# A nanobody against DNA primase

The surface this nanobody covers on DNA primase from Gammaproteobacteria is a patch of short strands and connecting loops, with exposed aromatic side chains among small and polar ones.

Target sequence: MAGRIPRTFIDDLITRVDIVDLIDNYVSLRKSGRNYTALCPFHNEKTPSFTVSSDKQFYYCFGCGAHGTAITFLMNYAHLNFPSHQNPHIRCQRQT

Starting nanobody: QVQLVESGGGLVQAGGSLTLSCVASGRTDSISVMGWFRQAPGKEREFVAAISLSYDMTNYADSVKGRFTISRDDAKNTVYLQMNSLKPEETAVYYCAAVRSSGGGFVRDKIDYWGQGTQVTVSS

Backbone model:
Amino acid sequence: MAGRIPRTFIDDLITRVDIVDLIDNYVSLRKSGRNYTALCPFHNEKTPSFTVSSDKQFYYCFGCGAHGTAITFLMNYAHLNFPSHQNPHIRCQRQT
Amino acid sequence: QVQLVESGGGLVQAGGSLTLSCVASGRTDSISVMGWFRQAPGKEREFVAAISLSYDMTNYADSVKGRFTISRDDAKNTVYLQMNSLKPEETAVYYCAAVRSSGGGFVRDKIDYWGQGTQVTVSS
Repeated sequence: MAGRIPRTFIDDLITRVDIVDLIDNYVSLRKSGRNYTALCPFHNEKTPSFTVSSDKQFYYCFGCGAHGTAITFLMNYAHLNFPSHQNPHIRCQRQT
Repeated sequence: QVQLVESGGGLVQAGGSLTLSCVASGRTDSISVMGWFRQAPGKEREFVAAISLSYDMTNYADSVKGRFTISRDDAKNTVYLQMNSLKPEETAVYYCAAVRSSGGGFVRDKIDYWGQGTQVTVSS
């Protein structure tokens, strides 16, 4: 299918991108022990609960449960700032 | 339903160490995060530490970083809090807490399950 990215290409990209460097372009990460923390971009909060692990190459927000890899972060962050047409995932999250 | 049972509390001298345990039972397959809050007399219950059960990501309150370590034993549905270099101001009731995968997050007002608490007393 034209325009779809193969799973193997996504897996290769994930292993090449450093999640801390990537996310630091979008949120102000602060080093906190072995991890980095920030205010979460996916929900409103005043206390940092968004955690990024360099060792695991994974993020997890303890305040809202948002989590994933570098690519997952980019896709979810793009939906926040550049919403296109109807997004089924966002619609499924809203109470119907 | 999920039940959380804490153990390991007690009296310890300042600078000492203590390990808390929390055993989860019931529908534990729906739990995404476990961890600890504490409540000192006259204060609000405050976050201490949390661990995600699927990803082993951890988070700590600034006041305990470097001294407390949260860990888990998947086979026993148990979460541990190793507390080192304890200070008198850490005297409190320590509560195990858990949130479901469908829950909102590991935040005091959004916790799905609470333990009954275990007293930790740090003497000068």

Nothing here is measured: structures and binding effects alike are computed predictions. Numbering runs sequentially along each chain, without an antibody scheme. Mutations are always in the binder, and the parent is the best design so far.

## The aromatic patch

We begin with S32V, Y55W and V107S. Y55, in CDR2, rests against target F58, Y60 and H67 and hydrogen-bonds to H67, while S32 and V107 graze target Y60 and G63, respectively. Do these mutations strengthen the binder's hold?

No, predicted binding is far weaker, and no reliable pose emerges. Tryptophan lacks tyrosine's hydroxyl, though any of the three changes could be responsible.

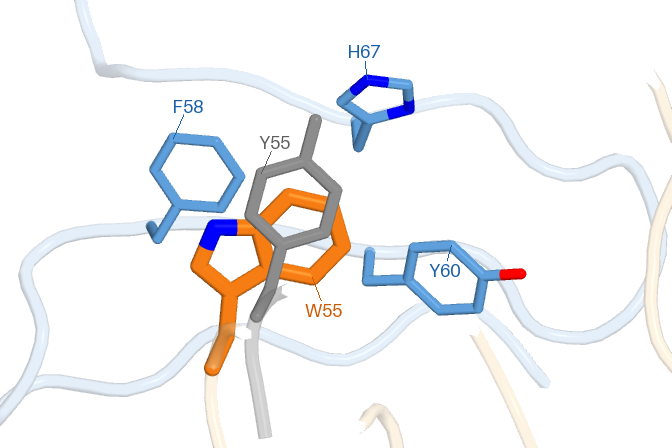
Y55W beside target F58, Y60 and H67, with the old side chain gray, the new one orange and target residues blue. Dashes in these pictures mark polar contacts in a single prediction; the discussion ignores those that don't recur across predictions.

Next come S32N, I51R, Y55A and F106K. I51 brushes target F62, and F106, in CDR3, shares a backbone-to-backbone hydrogen bond with it. Should we consider this design a downgrade?

Yes, a steep predicted downgrade, with no dependable placement. Alanine removes the ring at 55, and arginine may disturb a position that usually faces the nanobody's core.

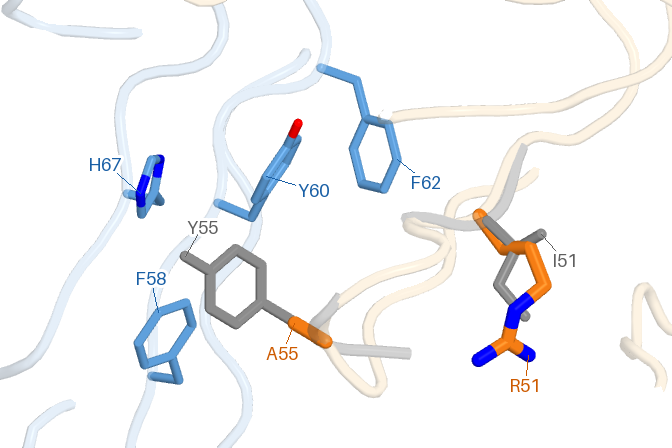
Y55A and I51R, laid onto the parent's pose, with target F58, Y60, F62 and H67.

Suppose V33T, Y55F and F106Q leave binding about equal to the parent's. V33, in CDR1, sits against target Y60 and F62. Is the supposition true or false?

False: predicted binding is much worse, and the pose is uncertain. Threonine adds polarity beside two rings and phenylalanine cannot hydrogen-bond to target H67, so even similar shapes may have costs.

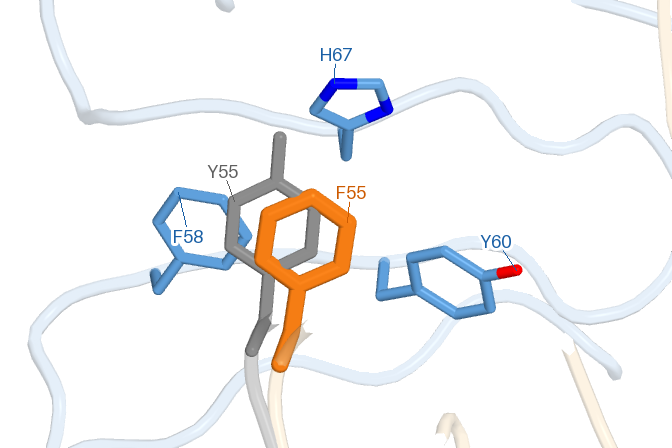
Y55F with target F58, Y60 and H67.

## Around target F62 and its loop

Consider V33F, A50E, G104S and F106I. A50 lies against target F62, and G104 skims target G63 and C64. Does affinity go up or down?

Sharply down, in the prediction, with no convincing complex. A larger residue at 33 and a charge at 50 plausibly crowd the space that receives target F62.

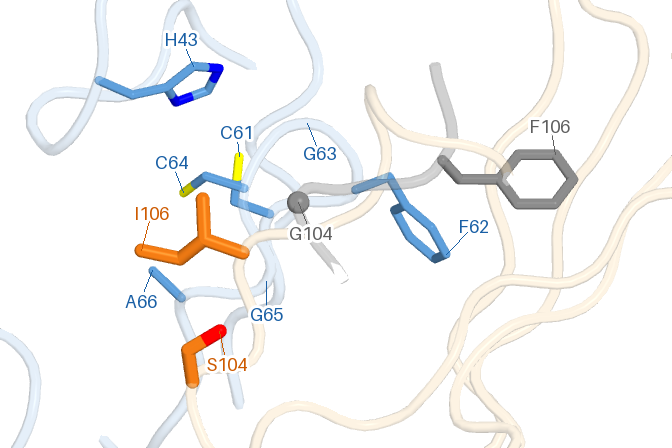
F106I and G104S, laid onto the parent's pose, near target C61, F62, G63 and C64.

Now take V33S, S52G, D56N and G104Y. Like V33, S52 contacts target Y60, while D56 only brushes target K56. Does the grip tighten?

No, the computed grip is far weaker, and the binder finds no clear position. Shrinking both 33 and 52 probably leaves target Y60 less covered.

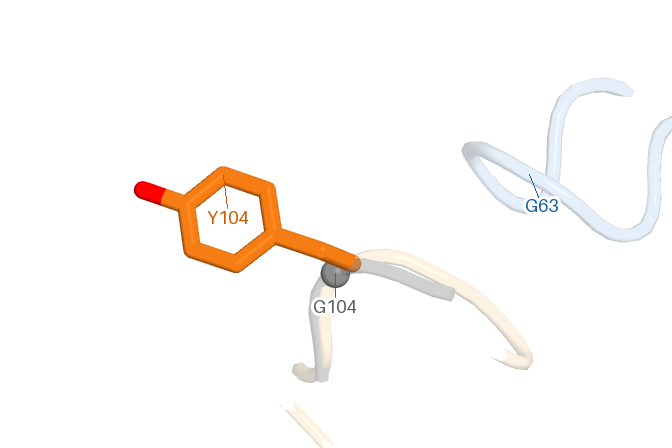
G104Y, laid onto the parent's pose, near target G63.

Another design carries V33I, V99T, S101G and G104A. V33 meets target Y60 and F62, G104 skims the target loop, and V99 and S101 make no lasting contact. Is this a step down?

No, it is essentially a lateral move in the prediction, and the parent stays. I33 keeps both aromatic partners, and A104 lightly touches target Y60, C64 and G65. Small nonpolar additions seem tolerable here.

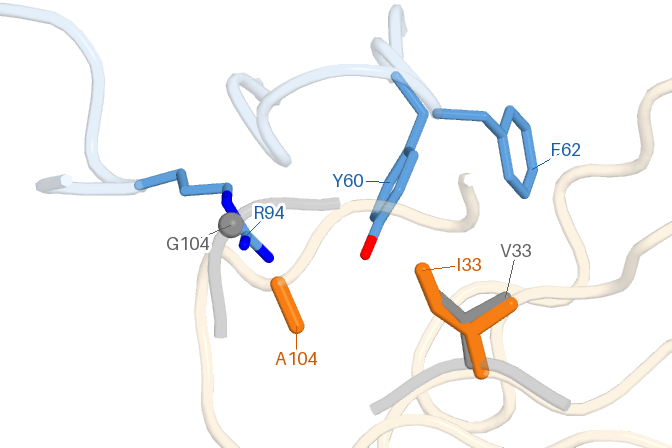
V33I and G104A with target Y60, F62 and R94.

True or false: S32G, V33S, Y55H and G105D together bind about as well as the parent? Besides the aromatic contacts at 32, 33 and 55, this involves G105, which grazes target F62, G63 and C64.

False; the design is predicted to be far worse and has no trustworthy pose. Serine offers the rings less surface, and aspartate may fit poorly against the uncharged loop.

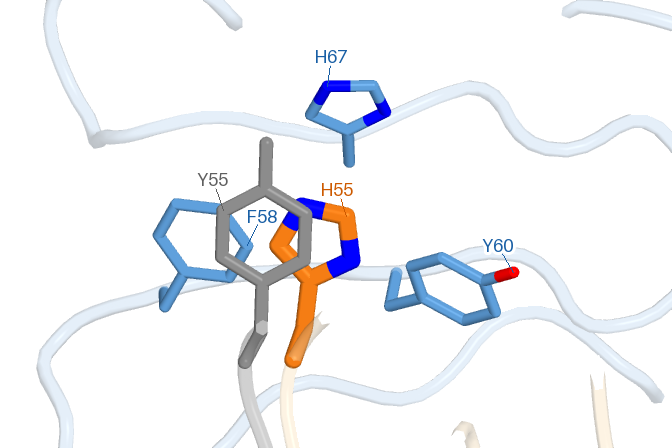
Y55H with target F58, Y60 and H67.

What about G104R, G105N, F106Y and K110D? The first three sites line the target's F62 to C64 stretch, while K110 has no steady partner. Which way does affinity move?

Predicted affinity falls a long way, with no settled pose. Tyrosine could still make the backbone bond at 106, so losing two flexible glycines is one plausible cause.

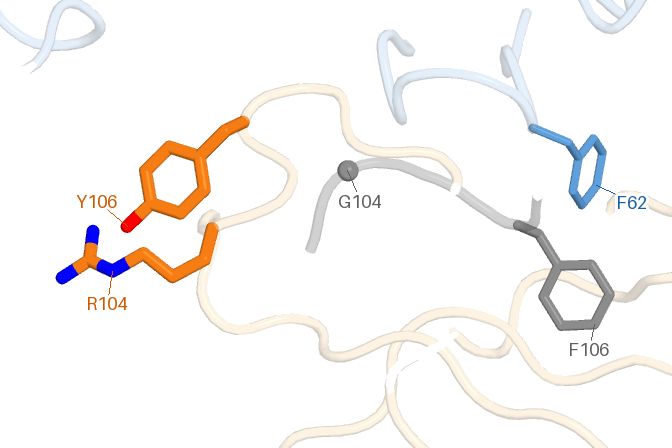
F106Y and G104R, laid onto the parent's pose, with target F62.

## The strand face and the CDR3 tip

Try V33Y, T58V and N59M. V33 and N59 both press on target F62, and T58 lightly touches target N35, T51 and F62. Is binding strengthened?

No, modelled binding weakens greatly, and no firm pose appears. As with phenylalanine, a ring at 33 may be too bulky.

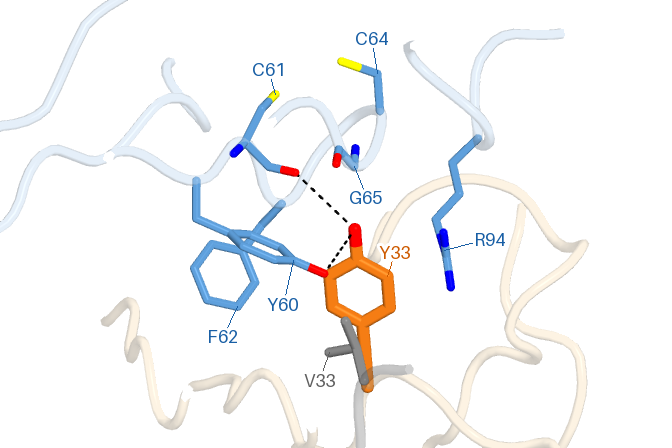
V33Y with target Y60, F62 and neighboring residues.

Now combine N59L, S101G and S102K. N59 leans on target F62, and neither serine has a steady contact. Should this count as a downgrade?

No, it is a predicted upgrade, and it becomes the parent. L59 reaches target S49 and T51 as well as F62, while G101 grazes target Q95 and T96, and K102 grazes target R94. Binder S52 gains target F62, and binder M57 loses target K56. Leucine's broader nonpolar contact is a likely contributor, though it is not tested alone.

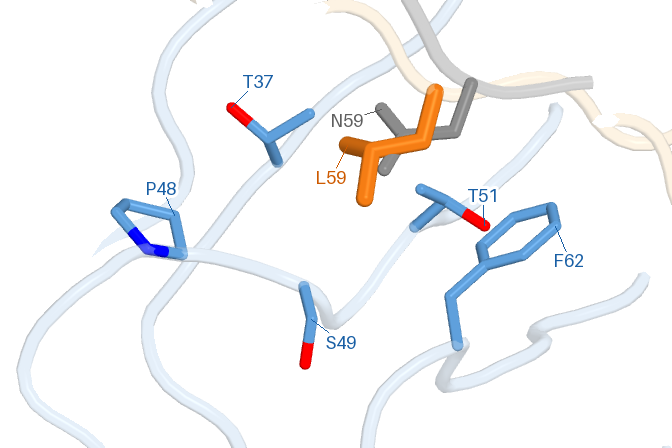
N59L with target T37, P48, S49, T51 and F62.

Suppose Y55N, G101D and V107N match this new parent. Y55 still contacts target F58, Y60 and H67, G101 brushes target Q95 and T96, and V107 has no regular partner. True or false?

False, as computed binding is far worse. N55 retains only target F58, D101 loses its light contacts, and N107 just reaches target G63. Asparagine is probably too short to span the aromatic patch.

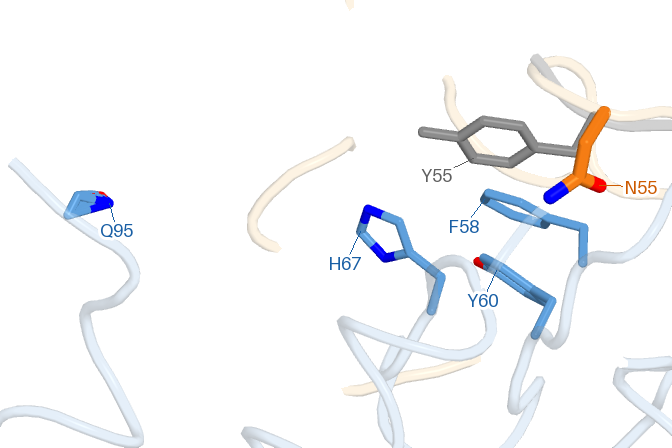
Y55N with target F58, Y60, H67 and Q95.

Take I51T, Y55K, G101F and G104P. Alongside Y55's ring contacts, I51 skims target F62, and the two glycines skim the target's C-terminal end. Would you expect affinity to rise or fall?

It is predicted to fall heavily, leaving no credible pose. Lysine lacks a flat packing face, and proline may constrain CDR3 unfavorably.

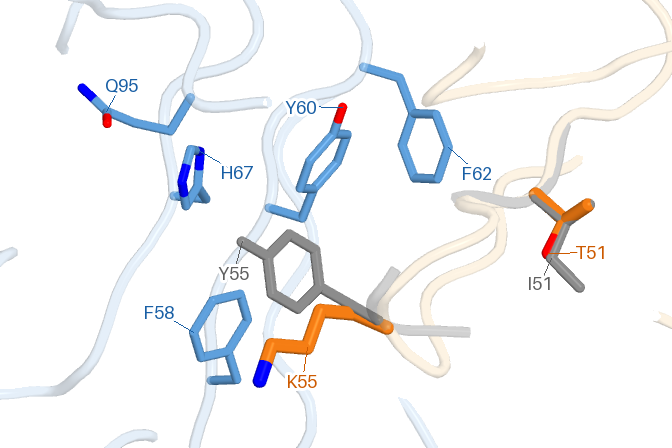
Y55K and I51T, laid onto the parent's pose, with target F58, Y60, F62 and H67.

Next are S54I, L59N and K102R. S54 has no lasting contact, L59 covers target S49, T51 and F62, and K102 brushes target R94. Does the hold improve?

No, the predicted hold is much weaker. N59 keeps only target F62, and neither I54 nor R102 makes steady contact. This supports a role for leucine at 59, without isolating it.

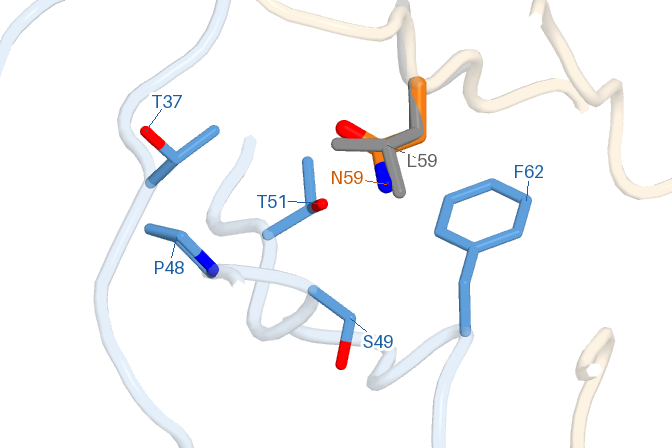
L59N with target T37, P48, S49, T51 and F62.

## Where CDR2 and CDR3 flank target Y60

Consider I31L, S52N, G103S and G104A. I31 has no steady partner, S52 contacts target Y60 and F62, G103 makes a backbone hydrogen bond to target R94, and G104 grazes that arginine. Is this a downgrade?

No, the prediction is an upgrade, and all four mutations pass into the new parent. The pose shifts. N52 keeps target Y60, S103 brushes target C64, G65 and H67, and L31 still has no partner. Backbone hydrogen bonds link binder A104 to target Y60 and binder T58 to target N35.

Binder Y55 trades target Y60 and H67 for K56, M57 gains target Y59, and L59 gives up target T51. The new backbone bonds may explain the gain, but G104A also appeared in the earlier lateral move and cannot take sole credit.

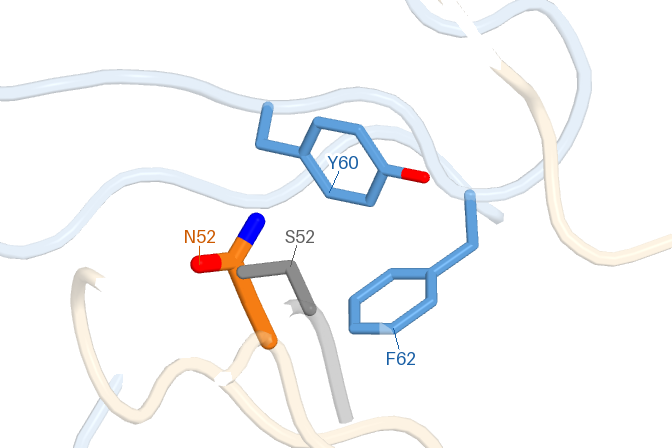
S52N with target Y60 and F62.

Do V33I, D56S and S103E leave binding about equal? V33 contacts target Y60 and F62, D56 now grazes target R34, and S103 skims target C64, G65 and H67.

No, predicted binding is worse. I33 keeps both rings, S56 brushes target K56, and E103 grazes only target C64. Binder N52, Y55 and L59 regain target F62, Y60 and T51, respectively, but Y55 leaves target K56, and the parent's backbone bond from binder K102 to target H67 disappears. That bond may matter more than the added packing.

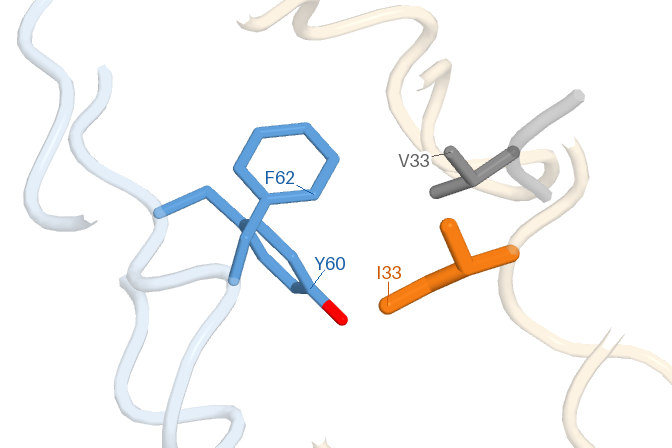
V33I with target Y60 and F62.

Now weigh Y55W, D56F, S103T and V107L. Y55 lies against target K56 and F58, V107 against target G63, and D56 and S103 make only glancing contacts. Up or down?

Down, by the prediction. W55 covers target F58, Y60 and H67, F56 and L107 make slight contacts, and T103 has no steady one. Binder K65 gains a hydrogen bond to target S32, and binder N52 reaches target F62. Yet K102 and A104 both lose their backbone bonds, suggesting again that CDR3's seating outweighs extra packing.

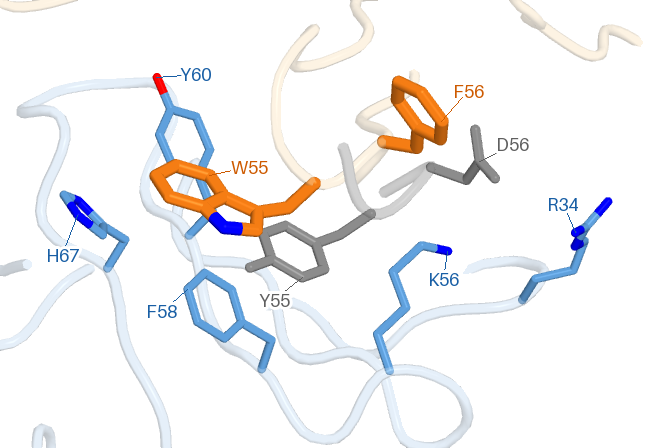
Y55W and D56F with target R34, K56, F58, Y60 and H67.

Take Y55M, L59N, G105M and F106E. Y55 contacts target K56 and F58, L59 contacts target S49 and F62, G105 skims the target loop, and F106 bonds to target F62's backbone. Is binding stronger?

No, it is predicted to be far weaker, with no reliable pose. Two rings and a leucine go at once, so the cause cannot be separated.

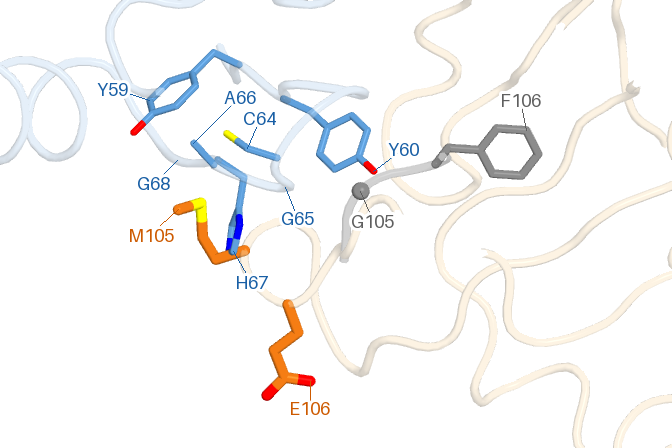
G105M and F106E, laid onto the parent's pose, near target Y60, C64, G65 and H67.

## What this target wants

The best design carries I31L, S52N, N59L, S101G, S102K, G103S and G104A. It is predicted to bind far better than the start, with a confidently modelled interface.

Final nanobody: QVQLVESGGGLVQAGGSLTLSCVASGRTDSLSVMGWFRQAPGKEREFVAAINLSYDMTLYADSVKGRFTISRDDAKNTVYLQMNSLKPEETAVYYCAAVRGKSAGFVRDKIDYWGQGTQVTVSS

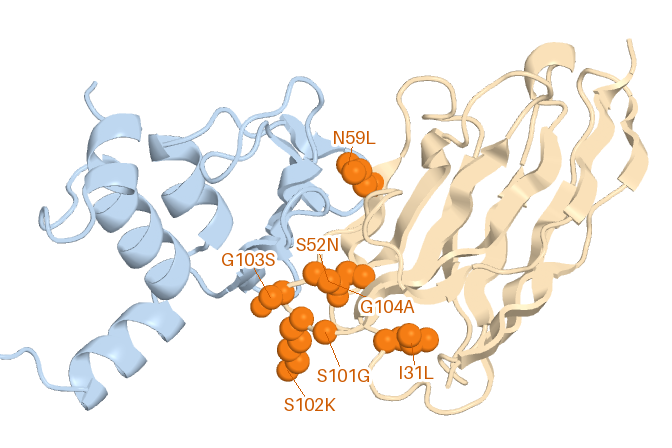
The final complex, with the target pale blue, the binder pale orange and side chains that differ from the start as orange spheres.

The predictions favor compact, mostly nonpolar packing around target Y60 and F62: binder V33, A50 and L59, with N52 against Y60. Binder M57, never varied, spreads across the strands, and Y55 meets target K56 and F58.

They also favor backbone hydrogen bonds from binder T58, K102, A104 and F106 to target N35, H67, Y60 and F62, respectively. Small residues at 103 to 105 appear to suit this close approach, with binder V107 against target G63.

The predictions disfavor aromatic or polar replacements at 33, bulk or charge at 103 to 105, and a return to asparagine at 59. Every design replacing Y55, G105 or F106 also fares worse. Since mutations always come in groups, these preferences remain inferences.